Side-chain preferences of a minibinder against a CVNH domain protein

The site on this target, a CVNH domain protein from Ceratobasidium sp. AG-Ba, mixes hydrophobic side chains with acidic, basic and neutral polar groups, many of them in loops. A binder has to cover the nonpolar surface while leaving the nearby polar groups with a partner or with access to water. The starting design is a 66-residue minibinder with three helices. None of the binders described here has been made or assayed; all structures and binding effects are predictions.

Target sequence: MSFSRNSRNIHLEGDATLVAECERAGGRGFANSTLNLNTCLGNIDGSFKWGQTDYSLTALNVRLEGTVLKARLQRAESAAEFKESQVNLDDHIENHNGQLRYTP

Starting binder sequence: QEQEEEEEELLQRFSPAERRIYRRYIRLRKELKREMRRSGQPDRELRRELQRAFKEFARVLAAAAA

Backbone model:
Amino acid sequence: MSFSRNSRNIHLEGDATLVAECERAGGRGFANSTLNLNTCLGNIDGSFKWGQTDYSLTALNVRLEGTVLKARLQRAESAAEFKESQVNLDDHIENHNGQLRYTP
Amino acid sequence: QEQEEEEEELLQRFSPAERRIYRRYIRLRKELKREMRRSGQPDRELRRELQRAFKEFARVLAAAAA
Repeated sequence: MSFSRNSRNIHLEGDATLVAECERAGGRGFANSTLNLNTCLGNIDGSFKWGQTDYSLTALNVRLEGTVLKARLQRAESAAEFKESQVNLDDHIENHNGQLRYTP
Repeated sequence: QEQEEEEEELLQRFSPAERRIYRRYIRLRKELKREMRRSGQPDRELRRELQRAFKEFARVLAAAAA
């Protein structure tokens, strides 16, 4: 289940740390949780790729708008060429009992 | 071929100091790729150094676009 349905104060710290207050199971309040998106998102030729790593090493202007992560991602064939790209974190990030988790 | 021409044009616009920044970044990127192929677990210090080099190169790119 996508994390945004039961999480609040969703934001990015730095270029890769997803931060949110995530509702615990049973409606027992919210837990502060973080997830290092570099562990589950990469950059393949200027596009975000789930299951890869370290997208932020080649990303500029990284920001989170709602649940949509946006950045200029470096293309594979030219170090100076970048592509404006985005990915919706709800596609693979879940709230498991108050903790953010990448789900393949 | 078109990529080689584009890179050559970019380097022509760089000062000597900016070319050094670019070359360091490219060297570190290649080194990381080699370690990924060889071991699959690149050194944490190499990752940090590459990130610093990338940010420095990004500043050069921003200045060149101005």

In the starting model, binder helix 3 lays F54, F57, A58 and L61 against the target, and its R47 and K55 form salt bridges with target D54 and D15, respectively. From helix 2, binder Y25 and R29 hydrogen-bond to target Q74. Every mutation is in the binder, and each mutant is compared with the working design, the best design up to that point.

1. L50F, in helix 3, leaves predicted affinity about the same. The leucine only grazes target L57, whereas the larger phenylalanine rests against target L57 and T58. Binder Q51 gains a hydrogen bond to the backbone of target S56, but binder Q3 loses its contact with target E77, and binder R29 its hydrogen bond to target Q74. These gains and losses may offset one another. The starting sequence remains the working design.

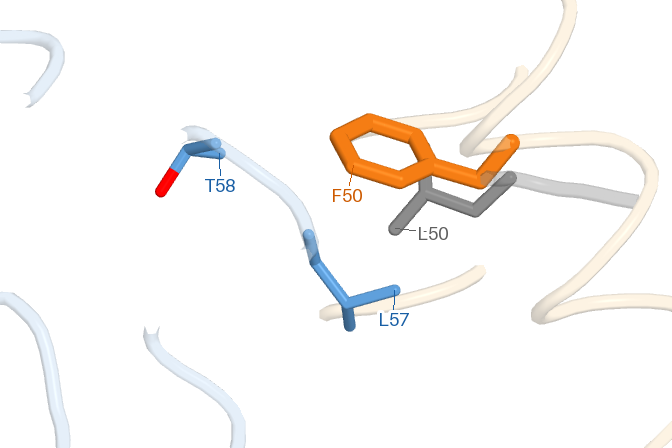
L50F beside target L57 and T58, with the old side chain in gray, the new one in orange and target residues in blue. In every panel, a dashed line is a polar contact in that particular model; the text goes by what most predictions agree on, which may be fewer bonds.

2. The E4S mutant is predicted to bind more tightly. Position 4 lies in the binder's N-terminal loop, where neither glutamate nor serine keeps a lasting contact with the target. Nearby, binder E7 gains a hydrogen bond to the backbone of target A79. Removing a charge from this very acidic stretch may ease its approach to the target loop that carries E77 and E81. E4S is carried forward.

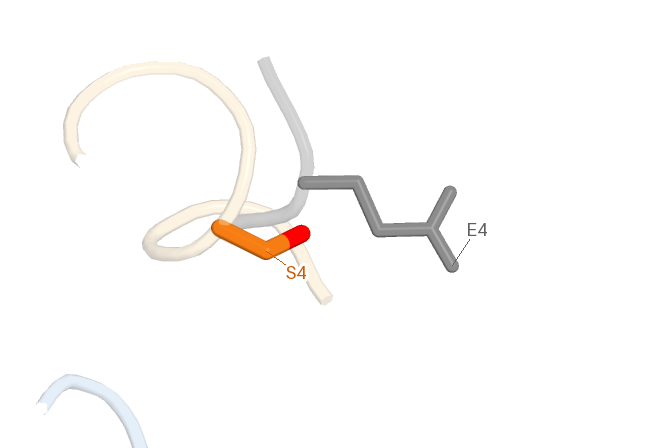
E4S, with no target residue near enough to be drawn.

3. With F54I, predicted affinity falls sharply. Binder F54, in helix 3, sits against a largely nonpolar patch formed by target L57, T58, A59, L60 and F82, and the isoleucine mutant cannot be placed reliably on the target. Isoleucine is also hydrophobic, which suggests that the patch calls for the size and flat shape of the ring as well. F54 is retained.

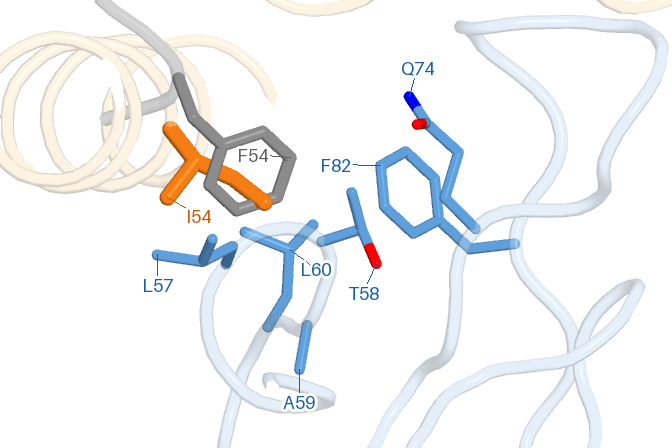
F54I among target L57, T58, A59, L60, Q74 and F82.

4. R47L, also in helix 3, is predicted to be highly damaging. The arginine forms a salt bridge with target D54, and with leucine in its place no dependable bound arrangement emerges. A shorter, uncharged side chain cannot pair with a carboxylate, a likely reason for the loss. The working design keeps R47.

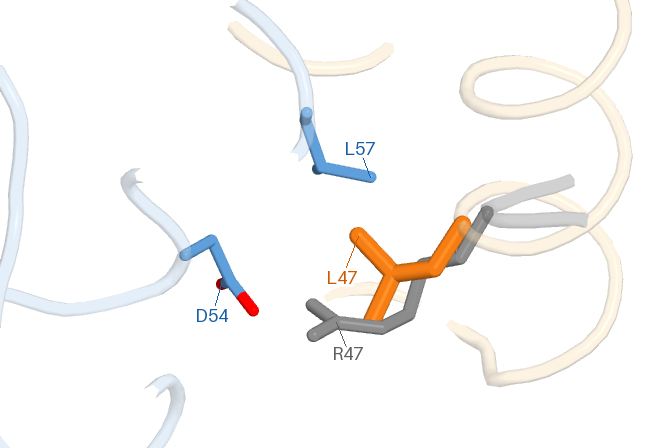
R47L beside target D54 and L57.

5. After E35Q, in helix 2, predicted affinity rises greatly. Neither residue makes a persistent contact with the target, so the effect appears indirect. In the same helix, binder R29 gains hydrogen bonds to the backbone of target R75 and A76 and settles against target A79, while binder Q51 loses contact with target L57. Exchanging a carboxylate for a neutral amide of similar size may alter the charge balance of helix 2 and help R29 reach the target loop. E35Q joins E4S in the working design.

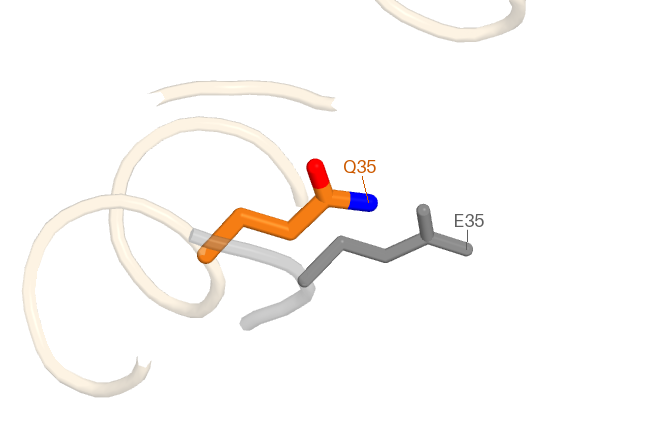
E35Q, with no target residue close enough to appear.

6. A65R, near the end of helix 3, is predicted to be advantageous. Alanine makes no lasting contact here, whereas arginine lies against target A80 and hydrogen-bonds to its backbone. Its positive charge also comes close to target R72, but the new contacts apparently outweigh any repulsion. A65R is added to the working design.

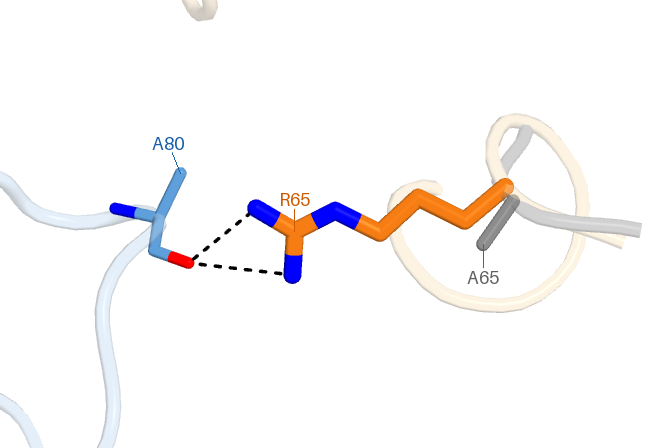
A65R beside target A80.

7. The R47K mutant is predicted to bind more weakly. Lysine preserves the salt bridge with target D54 and also lies against target D54 and L57. Elsewhere, however, binder R29 loses its hydrogen bond to target Q74 and its contact with target A79, and binder K33 loses a hydrogen bond that it makes to the backbone of target A76 in the working design. Charge alone thus seems insufficient, and arginine's longer reach and planar guanidinium group may hold the binder in a way that better suits helix 2. The mutation is not kept.

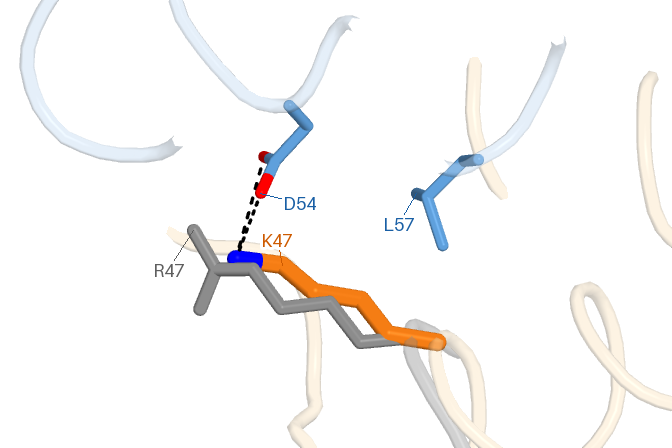
R47K with target D54 and L57.

8. E9A, in helix 1, is predicted to be tolerated, with essentially no change in affinity. Neither side chain engages the target steadily. The hydrogen bond from binder K33 to the backbone of target A76 disappears here too, which suggests that it contributes little by itself. The working design retains E9.

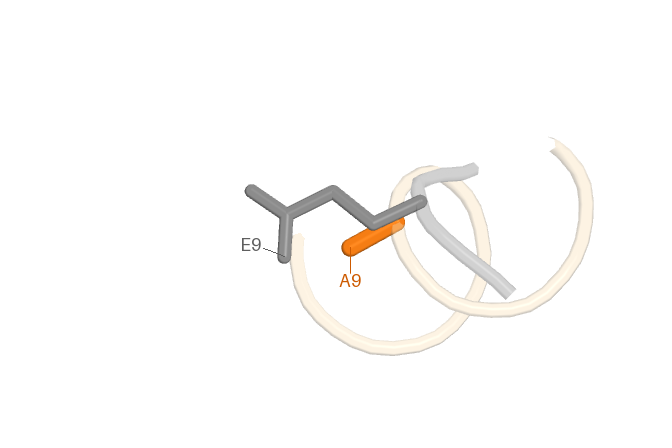
E9A, with no target residue within drawing distance.

9. F54V causes a large fall in predicted affinity. The ring's contacts with target L57 through L60 and F82 give way to a complex too uncertain to interpret. Valine is branched near the backbone like isoleucine and is smaller still, so it probably leaves much of the patch uncovered. The working design is unchanged.

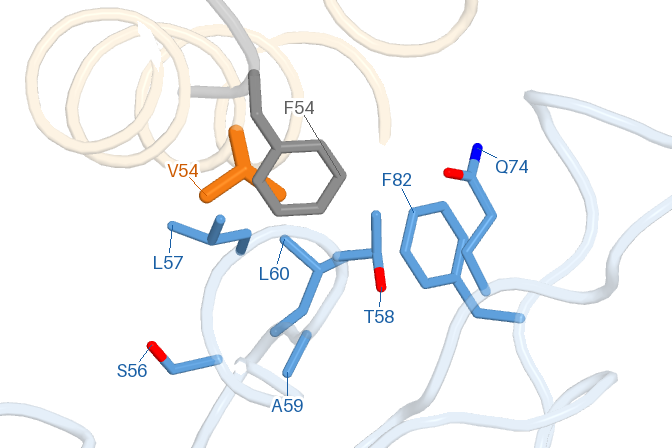
F54V among target S56, L57, T58, A59, L60, Q74 and F82.

10. The F54E mutant is predicted to bind far more weakly. It has no trustworthy position on the target, so no new contacts can be assigned. Glutamate would remove the ring from target L57, L60 and F82 and bring a carboxylate into nonpolar surroundings, where shedding its water is likely to be costly. It is set aside.

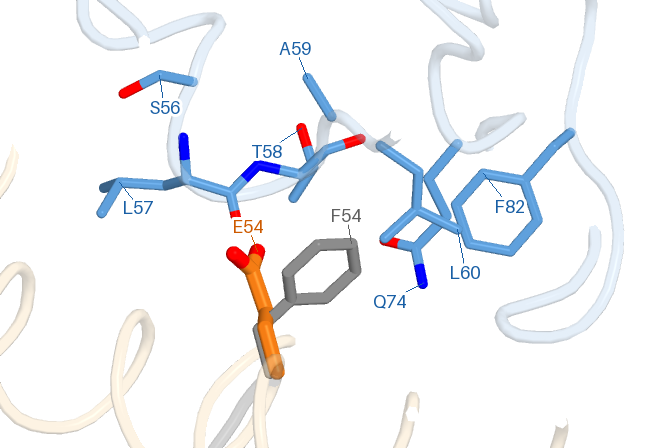
F54E, laid onto the earlier design's pose, with target S56, L57, T58, A59, L60, Q74 and F82.

11. F54K is predicted to be severely damaging. Once again, loss of the ring from the nonpolar patch leaves no well-defined complex. Lysine has a long hydrocarbon segment, but it is narrow, flexible and charged at the tip. Since both charges and both smaller hydrophobic residues fare badly, the simplest inference is that this patch favors a broad nonpolar surface. Phenylalanine stays.

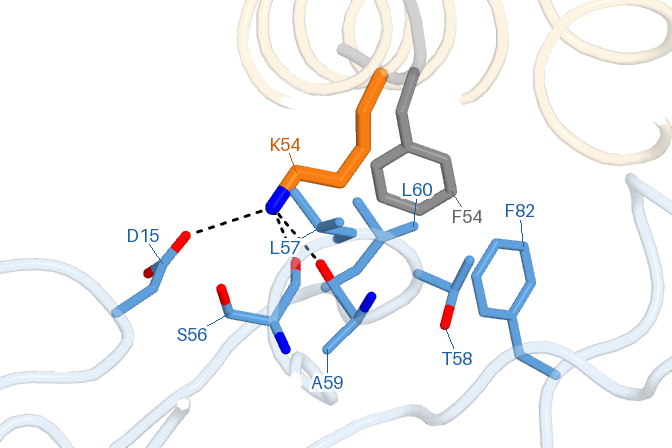
F54K among target D15, S56, L57, T58, A59, L60 and F82.

12. With R47M, predicted affinity drops steeply. Methionine cannot replace arginine's salt bridge to target D54, and the mutant's binding mode is unresolved. A long, flexible but neutral side chain fares much like leucine, whereas lysine costs less, consistent with a need for positive charge here. R47 remains.

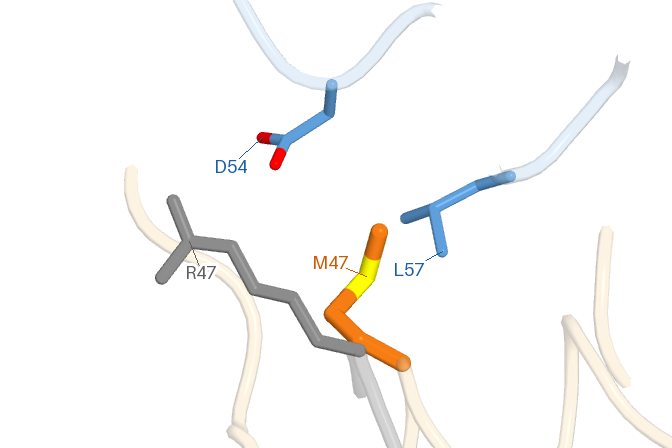
R47M next to target D54 and L57.

13. R65L gives a mutant that is predicted to bind more weakly. Leucine removes the positive charge near target R72, but it also gives up arginine's packing and backbone hydrogen bond at target A80 and finds no stable contact of its own. Like the original alanine, it presumably lacks the reach and the hydrogen-bond donors to engage this loop. The working design keeps R65.

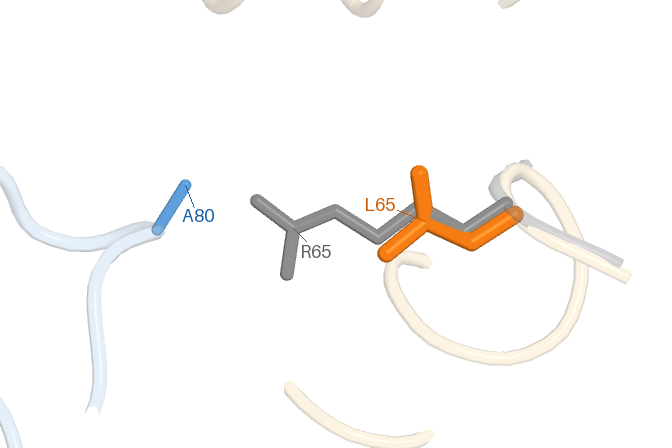
R65L beside target A80.

14. Y25I, in helix 2, is predicted to be very damaging. The tyrosine hydrogen-bonds to target Q74, while the isoleucine mutant yields no convincing model of the complex. Isoleucine has neither the hydroxyl group nor the rigid ring that holds it out from the helix, and either loss could matter. Y25 is retained.

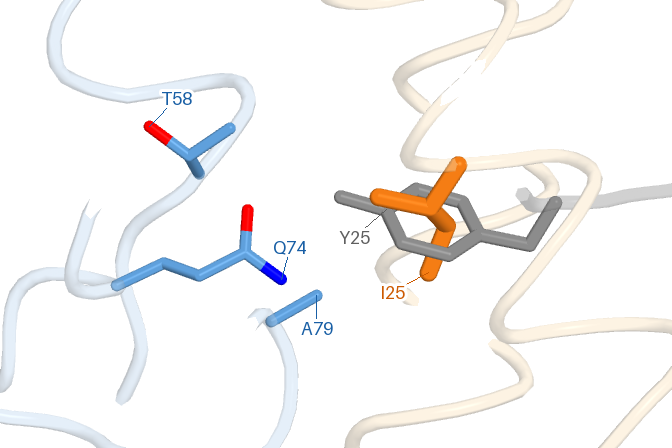
Y25I with target T58, Q74 and A79.

15. For Y25T, predicted affinity falls by a wide margin. Threonine makes no sustained contact with the target, so the hydrogen bond from this position to target Q74 is gone, and new packing of binder R29 against that glutamine does not compensate. Threonine does carry a hydroxyl group, but probably too close to the backbone to span the gap. Tyrosine again stays.

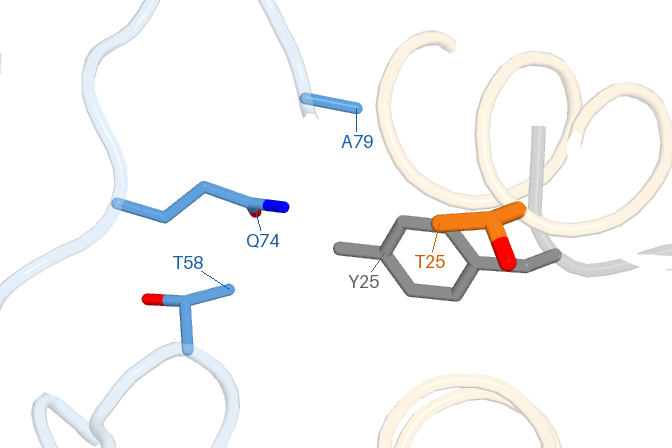
Y25T with target T58, Q74 and A79.

16. The L50R mutant is predicted to bind much more weakly. In the working design, binder L50 now rests against target L57; arginine keeps that contact and adds a hydrogen bond to the same residue's backbone. The binder shifts on the target, however: its R29 and K33 lose their hydrogen bonds to the backbone of target A76, and R29 leaves target A79. Because phenylalanine is tolerated here in the starting design, arginine's charge or reach is a likelier cause than bulk alone. L50 is kept.

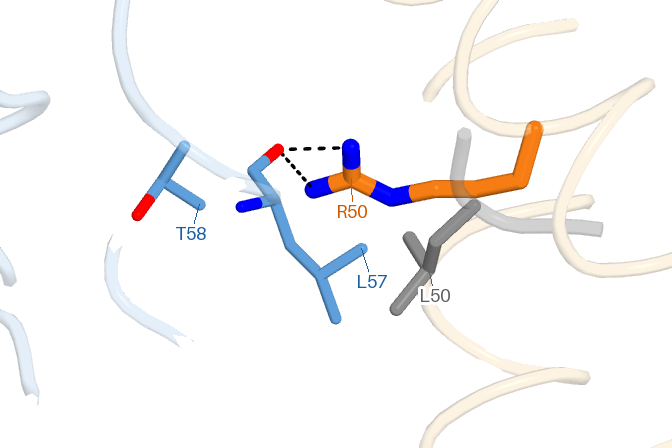
L50R beside target L57 and T58.

17. L61V, in helix 3, lowers predicted affinity. Both side chains contact target A80, and in the mutant binder F57 also reaches that alanine. Binder K33 loses its hydrogen bond to the backbone of target A76, but the same loss carries no evident cost with E9A. The contacts therefore do not explain the result, although the shorter valine may fit less closely and is generally less favorable in a helix. The mutation is not adopted.

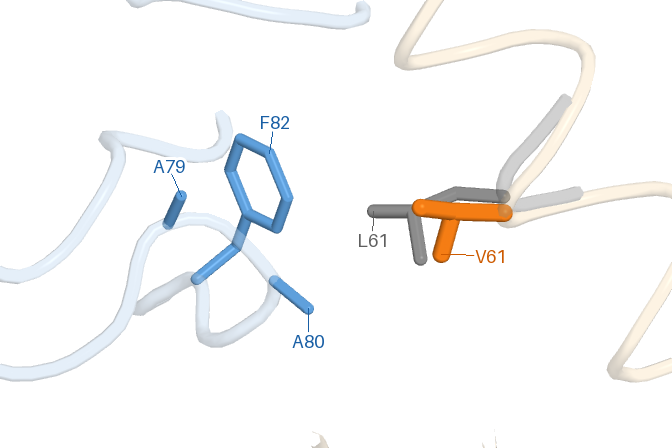
L61V with target A79, A80 and F82.

The best design overall carries E4S, E35Q and A65R. It is predicted to bind much more tightly than the starting design, and its interface is modelled with confidence.

Final binder sequence: QEQSEEEEELLQRFSPAERRIYRRYIRLRKELKRQMRRSGQPDRELRRELQRAFKEFARVLAAARA

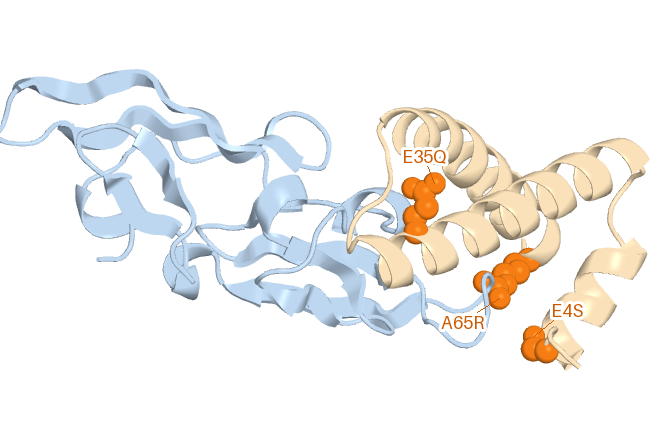
The whole final complex, with the target in pale blue, the binder in pale orange and the side chains changed by E4S, E35Q and A65R as orange spheres.

For this target, the predictions favor a binder anchored by F54, R47 and Y25. Binder position 54 needs a broad hydrophobic ring over target L57 through L60 and F82. Position 47 needs a positive charge opposite target D54, with arginine preferred to lysine, and position 25 does best with tyrosine, which is long enough to hydrogen-bond to target Q74. Around these anchors, the predictions favor leucine or phenylalanine at binder position 50, leucine over valine at 61, and arginine at 65 to reach the backbone of target A80. Binder R29 also engages target Q74, A76 and A79, although no mutant tests it directly.

Away from direct contact, neutral polar residues are favored over glutamate at binder positions 4 and 35, while removing the charge at 9 brings no predicted gain. The changes to avoid, according to the predictions, are smaller aliphatic or charged residues at 54, uncharged residues at 47, short branched residues at 25, and arginine at 50, where a new local hydrogen bond comes with the loss of contacts elsewhere.